# Shaping a nanobody against a LytTR domain protein

The target is a LytTR family DNA-binding domain-containing protein from Massilia, of which this sequence may be one domain: RQLGAAQGATAAAPAPAPAPLQWIRAAQGQDTRLIAIDEVIYFQSNDKYTSIFLPDGESLIRTPLSKLKEQLDPQQFWQIHRGVIVAARHVAGTRTDFRGRLHVRLKGREEQLVVSRNYVDLFRQM

The starting binder is a nanobody: QVQLVESGGGLVQVGGSLRLSCVVSGSYFSEAYLGWYRQAPGKRREMVADITDGGSTYYAGSVKGRFTISRDNAKKTSYLQMNNVKPEDTGVYYCRLDYEVVYWGQGTQVTVSS

The site spans strands and loops. On one side, target Phe98, Arg99 and Arg101 meet the binder around its second complementarity-determining region, CDR2. On the other, CDR3 lies against target Gln44, His81 and Val84 and pairs with the backbone of target Gln112 and Val114. Numbering is sequential along each chain, without an antibody scheme.

Every structure and binding outcome here comes from prediction, and none has been measured. Each round makes substitutions in the binder, starting from the best design so far.

## Round 1: Y33K/Y99W

What happens with lysine in CDR1 and tryptophan in CDR3?

Prediction: Computed binding goes down sharply, and both are discarded. Binder Tyr33 originally rests against target Arg99 and Arg101, and binder Tyr99 against target His81. The variant has no reliable pose, though repulsion between lysine and the arginines is a plausible cause.

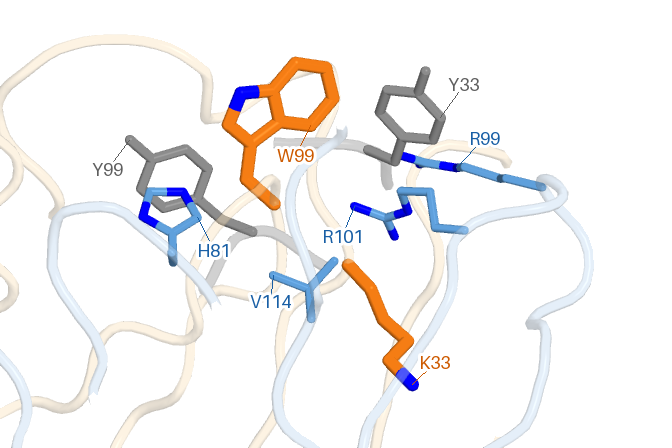
Y33K/Y99W near target His81, Arg99 and Arg101, with old side chains gray, new ones orange and target residues blue. Throughout, dashed lines are the polar contacts of just the one model drawn; the text goes by what most predictions agree on, which may be fewer bonds.

## Round 2: D50M/E100R

Suppose acids in CDR2 and CDR3 become methionine and arginine: what follows?

Prediction: The variant is predicted to bind far more weakly and is dropped. It cannot be placed with confidence. It gives up binder Asp50, which forms a salt bridge with target Arg99, and binder Glu100, which hydrogen-bonds to target Gln44. Either loss could matter.

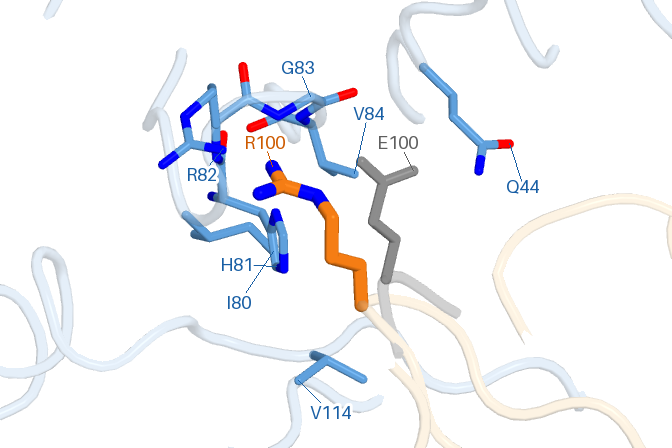
E100R laid onto the earlier pose, near target Gln44, His81 and Arg82.

## Round 3: T57Y/E100Y/V101I

How do larger side chains fare in CDR2 and CDR3?

Prediction: Computed binding is about level, so the starting design stays. Binder Tyr100 trades the hydrogen bond to target Gln44 for packing and keeps the backbone bond to target Val114. Binder Ile101 leaves target Glu111 for Tyr42 and Gln44, while position 57 remains peripheral. Backbone hydrogen bonds lost elsewhere may offset the new packing.

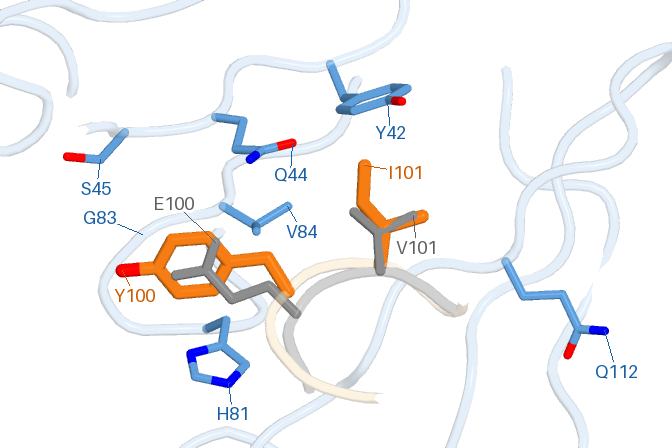
E100Y/V101I beside target Tyr42, Gln44 and His81.

## Round 4: D98E/Y99F/V101H

What if CDR3 lengthens an acid, sheds a hydroxyl and takes a histidine?

Prediction: The combination is computed to be strongly unfavorable and is set aside. Beforehand, binder Asp98 bonds to target Arg101 and His103, binder Tyr99 touches target His81, and binder Val101 meets target Glu111 and Leu113. Afterward, no dependable pose shows which contact fails.

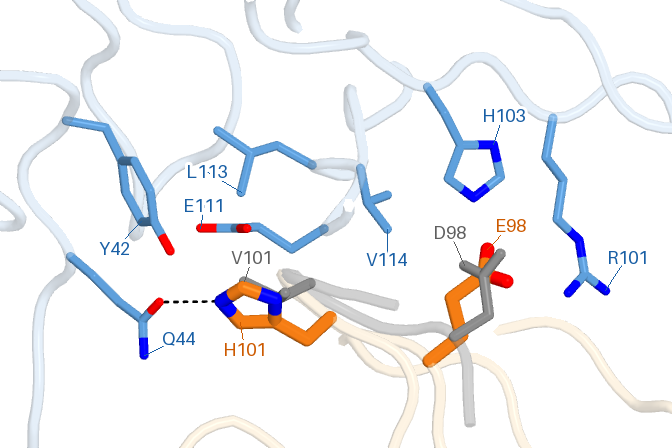
D98E/V101H near target Arg101, His103 and Leu113.

## Round 5: T57S/D98Q

What comes of serine in CDR2 and a neutral amide in CDR3?

Prediction: Computed binding goes down steeply, and neither is kept. The pose is again uncertain. Binder Thr57 only grazes target Arg99, so suspicion falls on losing binder Asp98. Alongside the glutamate variant, this suggests that aspartate's short reach matters.

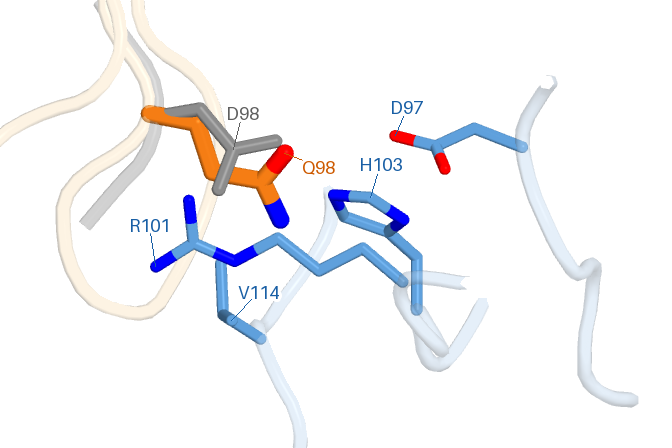
D98Q laid onto the earlier pose, near target Asp97, Arg101 and His103.

## Round 6: L34M/T52S

How do conservative substitutions in CDR1 and CDR2 play out?

Prediction: This variant is predicted to bind more tightly and becomes the best design so far. Binder position 34 has no lasting target contact before or after, and Ser52 only brushes target Arg99, where threonine packs. Binder Asp98 also loses some contact with target Arg101. The contacts do not explain the gain.

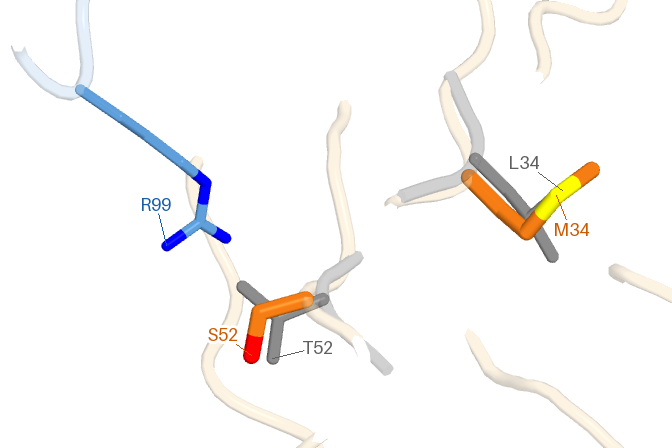
L34M/T52S with target Arg99.

## Round 7: S52T/V102I

What if threonine returns to CDR2 while a CDR3 valine grows?

Prediction: Computed binding goes far down, so Ser52 and Val102 stay. Binder Thr52 hardly reaches target Arg99. Binder Ile102 keeps its backbone bond to target Gln112 and now presses on target His103 and Val114, while binder Arg96 and Asp98 lose their hydrogen bonds to that histidine. The extra bulk may disturb this polar network.

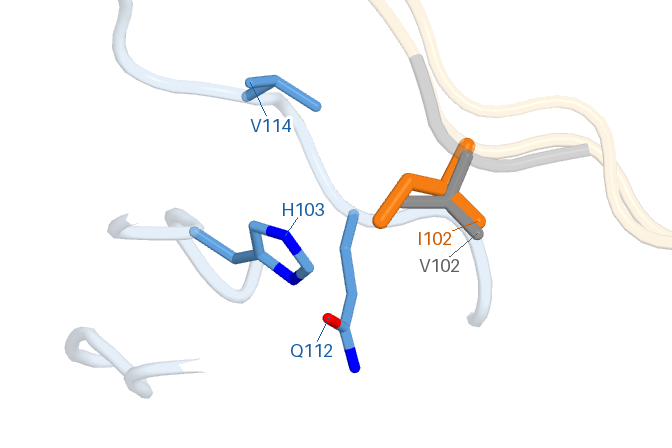
V102I among target His103, Gln112 and Val114.

## Round 8: Y99T/E100N

What do smaller polar residues do in the middle of CDR3?

Prediction: The pair is computed to be favorable and is carried forward. Binder Thr99 surrenders tyrosine's hydrogen bonds to target His81 and Arg82. Binder Asn100 keeps the bond to target Gln44 and adds others to the backbone of target Ser45 and Gly83. An amide can both donate and accept hydrogen bonds, which may suit this spot. Binder Asp50 also gains a salt bridge with target Arg101.

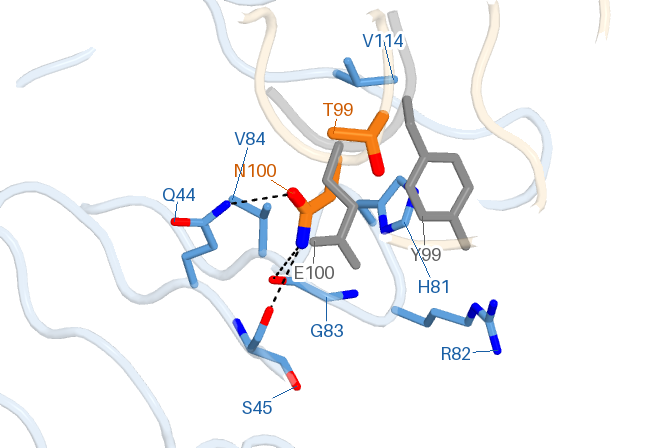
Y99T/E100N near target Gln44, Ser45, His81 and Gly83.

## Round 9: S56L/T99V

What happens when hydroxyl-bearing residues in CDR2 and CDR3 turn hydrophobic?

Prediction: The design is predicted to bind much more weakly and is rejected. Binder Leu56 keeps the backbone bond to target Arg99 but cannot make serine's side-chain bond. Binder Val99, like threonine, makes little contact. Binder Asp50 loses its salt bridge with target Arg101, so a looser hold on the arginines may contribute.

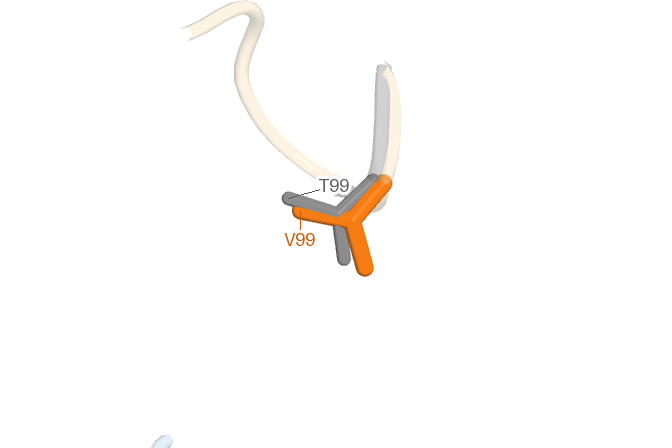
T99V, with no target residue close enough to draw.

## Round 10: F29S/T57N

How does the binder respond to serine in CDR1 and asparagine in CDR2?

Prediction: Computed binding goes down, and the pair is left behind. Binder Phe29 lies against target His81, Arg82 and Gly83, whereas serine makes no stable contact. Position 57 stays marginal, making the missing ring the likelier cause.

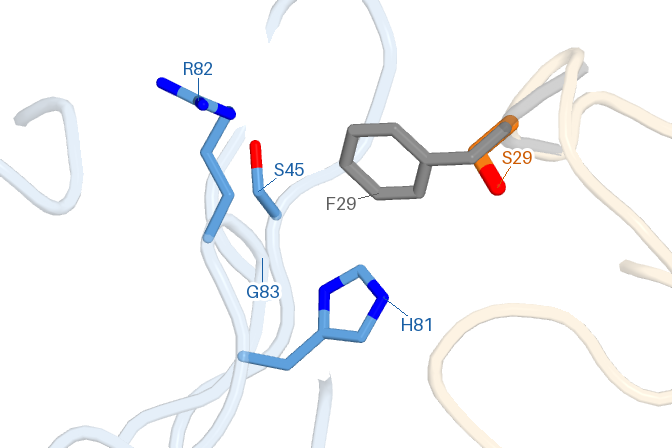
F29S beside target His81, Arg82 and Gly83.

## Round 11: Y28F/G54S/T99Y

What follows from a substitution in each CDR, including a return to Tyr99?

Prediction: Computed binding goes up, and all three are adopted. Binder Phe28 settles against target Gln44 and Asn46, where tyrosine has no steady contact. Binder Tyr99 recovers its packing and backbone bond with target His81 and its hydrogen bond to target Arg82. Binder Ser54, like glycine, stays off the interface. The aromatic contacts plausibly outweigh polar losses elsewhere, including binder Asp98's salt bridge.

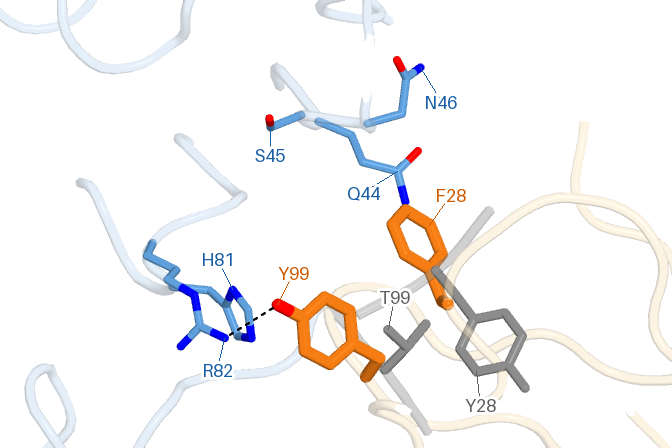
Y28F/T99Y near target Gln44, Asn46, His81 and Arg82.

## Round 12: S27T/D50I/V102P

What about threonine in CDR1, isoleucine in CDR2 and proline in CDR3?

Prediction: This set is computed to be highly unfavorable and is not kept. No trustworthy pose emerges. Binder Ser27 is peripheral, but isoleucine cannot replace Asp50's salt bridges. Proline also lacks a backbone NH, which could break binder position 102's pairing with target Gln112.

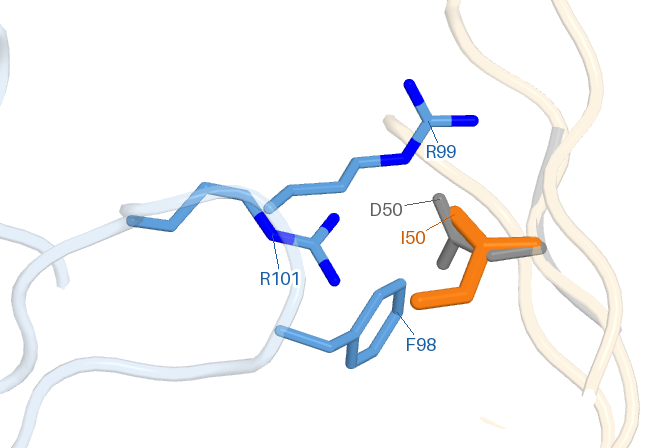
D50I laid onto the earlier pose, near target Phe98, Arg99 and Arg101.

## Round 13: S56T/Y58K/Y103H

Where do threonine and lysine in CDR2, with histidine in CDR3, lead?

Prediction: The variant is predicted to bind more weakly and is passed over. Binder Thr56 preserves the backbone bond to target Arg99. Binder Lys58 still touches target Phe98 but brings positive charge against target Arg99, and binder His103 loses tyrosine's hydrogen bond to target Gln44. Either of these last changes may be costly.

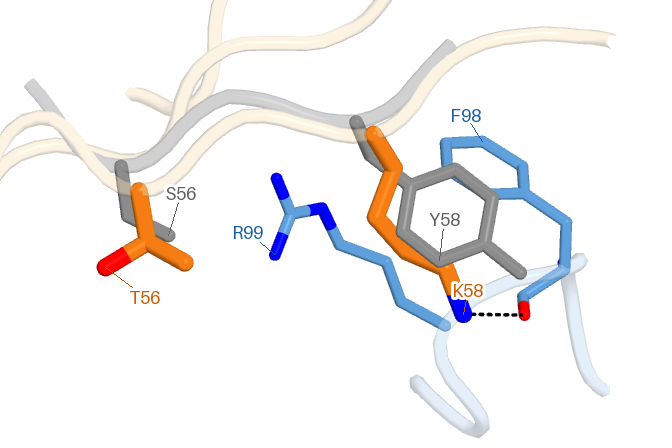
S56T/Y58K beside target Phe98 and Arg99.

## Round 14: S52E/V102N

What does an acid in CDR2 do alongside an amide in CDR3?

Prediction: Computed binding goes down by a wide margin, and neither is retained. Binder Glu52 forms a salt bridge with target Arg99, which serine scarcely reaches. Binder Asn102 keeps valine's contacts with target Gln112 and adds a hydrogen bond. These gains do not explain the result, though stripping water from polar groups can cost more than new bonds repay.

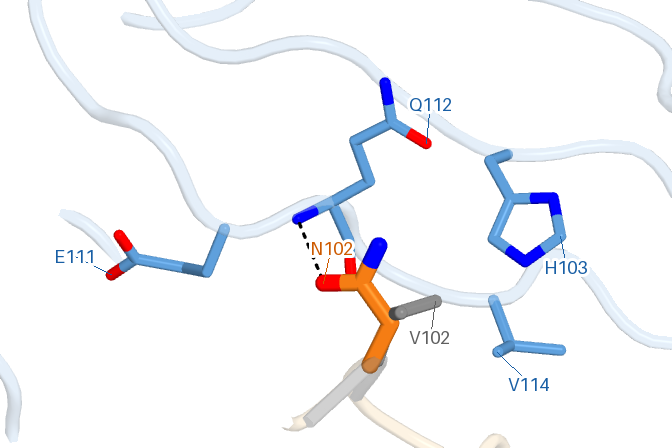
V102N near target His103, Gln112 and Val114.

## Round 15: D50V/Y99V/Y103R

What if valines enter CDR2 and CDR3, and arginine ends CDR3?

Prediction: The design is predicted to bind far more weakly and is discarded. Binder Val50 loses aspartate's hold on target Phe98, Arg99 and Arg101, and neighboring contacts go too. Binder Val99 gives up the bonds to target His81 and Arg82. Binder Arg103 adds a hydrogen bond to target Tyr42, apparently too little to compensate.

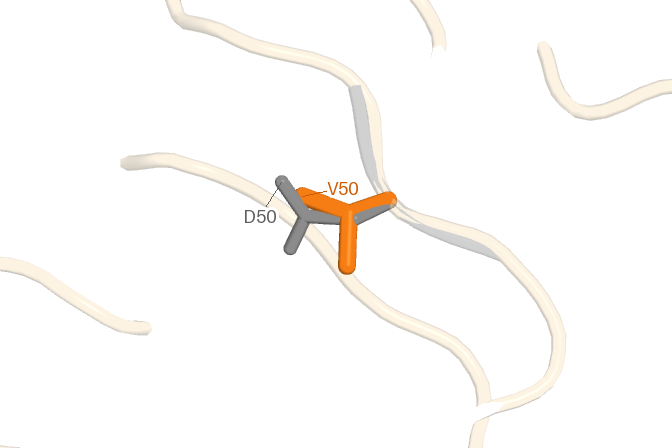
D50V with the old binder laid onto the new pose and no target residue close enough to draw.

## Round 16: S27A/T57R/V101P

How do alanine in CDR1, arginine in CDR2 and proline in CDR3 fare?

Prediction: Together they are computed to be strongly unfavorable, and none is kept. The variant's placement is unresolved. Binder Ser27 and Thr57 only skim the target, whereas Val101 sits against target Gln44 and Leu113. Proline may distort the paired CDR3 backbone, and the new arginine may repel target Arg99.

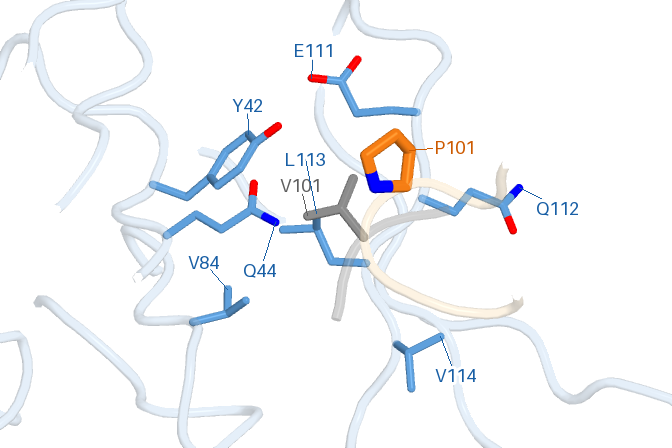
V101P near target Tyr42, Gln44 and Leu113.

## Round 17: Y33P/Y58F/Y103H

What happens when a tyrosine in each CDR is replaced?

Prediction: Computed binding goes down heavily, so the tyrosines stay. Binder Pro33 touches target Arg101 but no longer Arg99, and binder His103 again lacks the bond to target Gln44. Binder Phe58 still meets target Phe98 and now reaches Arg99. Binder Asp50 and Ser56 lose backbone bonds to that arginine, suggesting a poorer fit around the target loop.

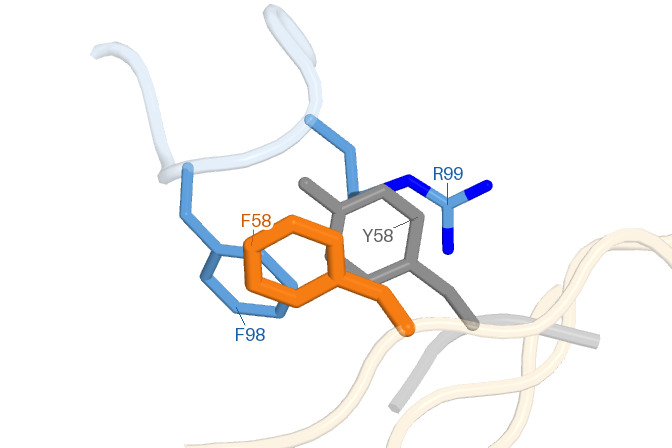
Y58F beside target Phe98 and Arg99.

## Round 18: Y99L/N100H

What do adjacent leucine and histidine bring to CDR3?

Prediction: The variant is predicted to bind much more weakly and is not adopted. Binder His100 reproduces asparagine's contacts, but Leu99 loses tyrosine's bonds to target His81 and Arg82. Binder Val101 also slips off target Gln44. Losing tyrosine may contribute, but the favorable Thr99 variant in round 8 shows that the ring is not always required.

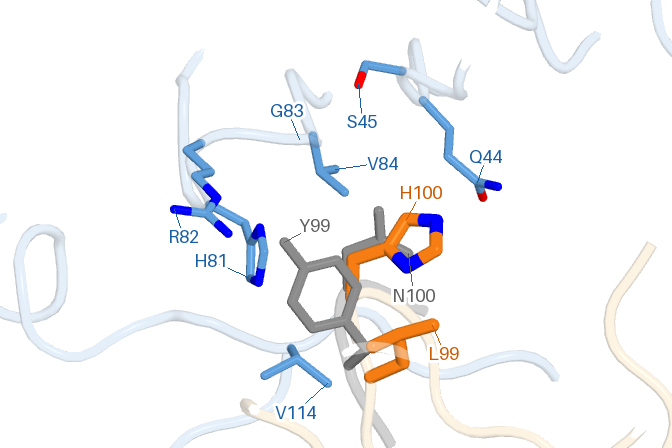
Y99L/N100H near target Gln44, His81 and Arg82.

## The final design: Y28F/L34M/T52S/G54S/E100N

The overall best design comes from round 11: QVQLVESGGGLVQVGGSLRLSCVVSGSFFSEAYMGWYRQAPGKRREMVADISDSGSTYYAGSVKGRFTISRDNAKKTSYLQMNNVKPEDTGVYYCRLDYNVVYWGQGTQVTVSS

It is predicted to bind far more tightly than the start, with a confidently modelled interface.

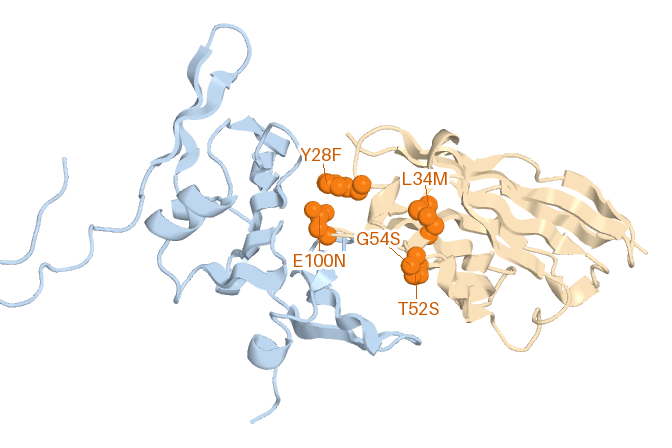
The whole final complex, with the target pale blue, the binder pale orange and side chains that differ from the start as orange spheres.

## What does this target want from a binder?

Because substitutions come in groups, preferences at single positions are inferences. Around target Phe98, Arg99 and Arg101, the predictions favor an acid at binder position 50, tyrosines at 33 and 58, and small serines at 52 and 56. They also favor the short binder Asp98, which hydrogen-bonds to target His103.

Along CDR3, they favor backbone pairing from binder positions 100 and 102 to target Val114 and Gln112, with asparagine at 100, valine or perhaps isoleucine at 101, and valine at 102. Aromatics complete the favored surface: binder Phe28 and Tyr103 by target Gln44, and binder Phe29 and Tyr99 by target His81 and Arg82, although threonine can serve at 99.

The predictions disfavor hydrophobic replacements for binder Asp50, new positive charges near the target's arginines, and prolines at the interface. They also caution against judging by contacts alone, since a design can gain a salt bridge while its computed binding goes down.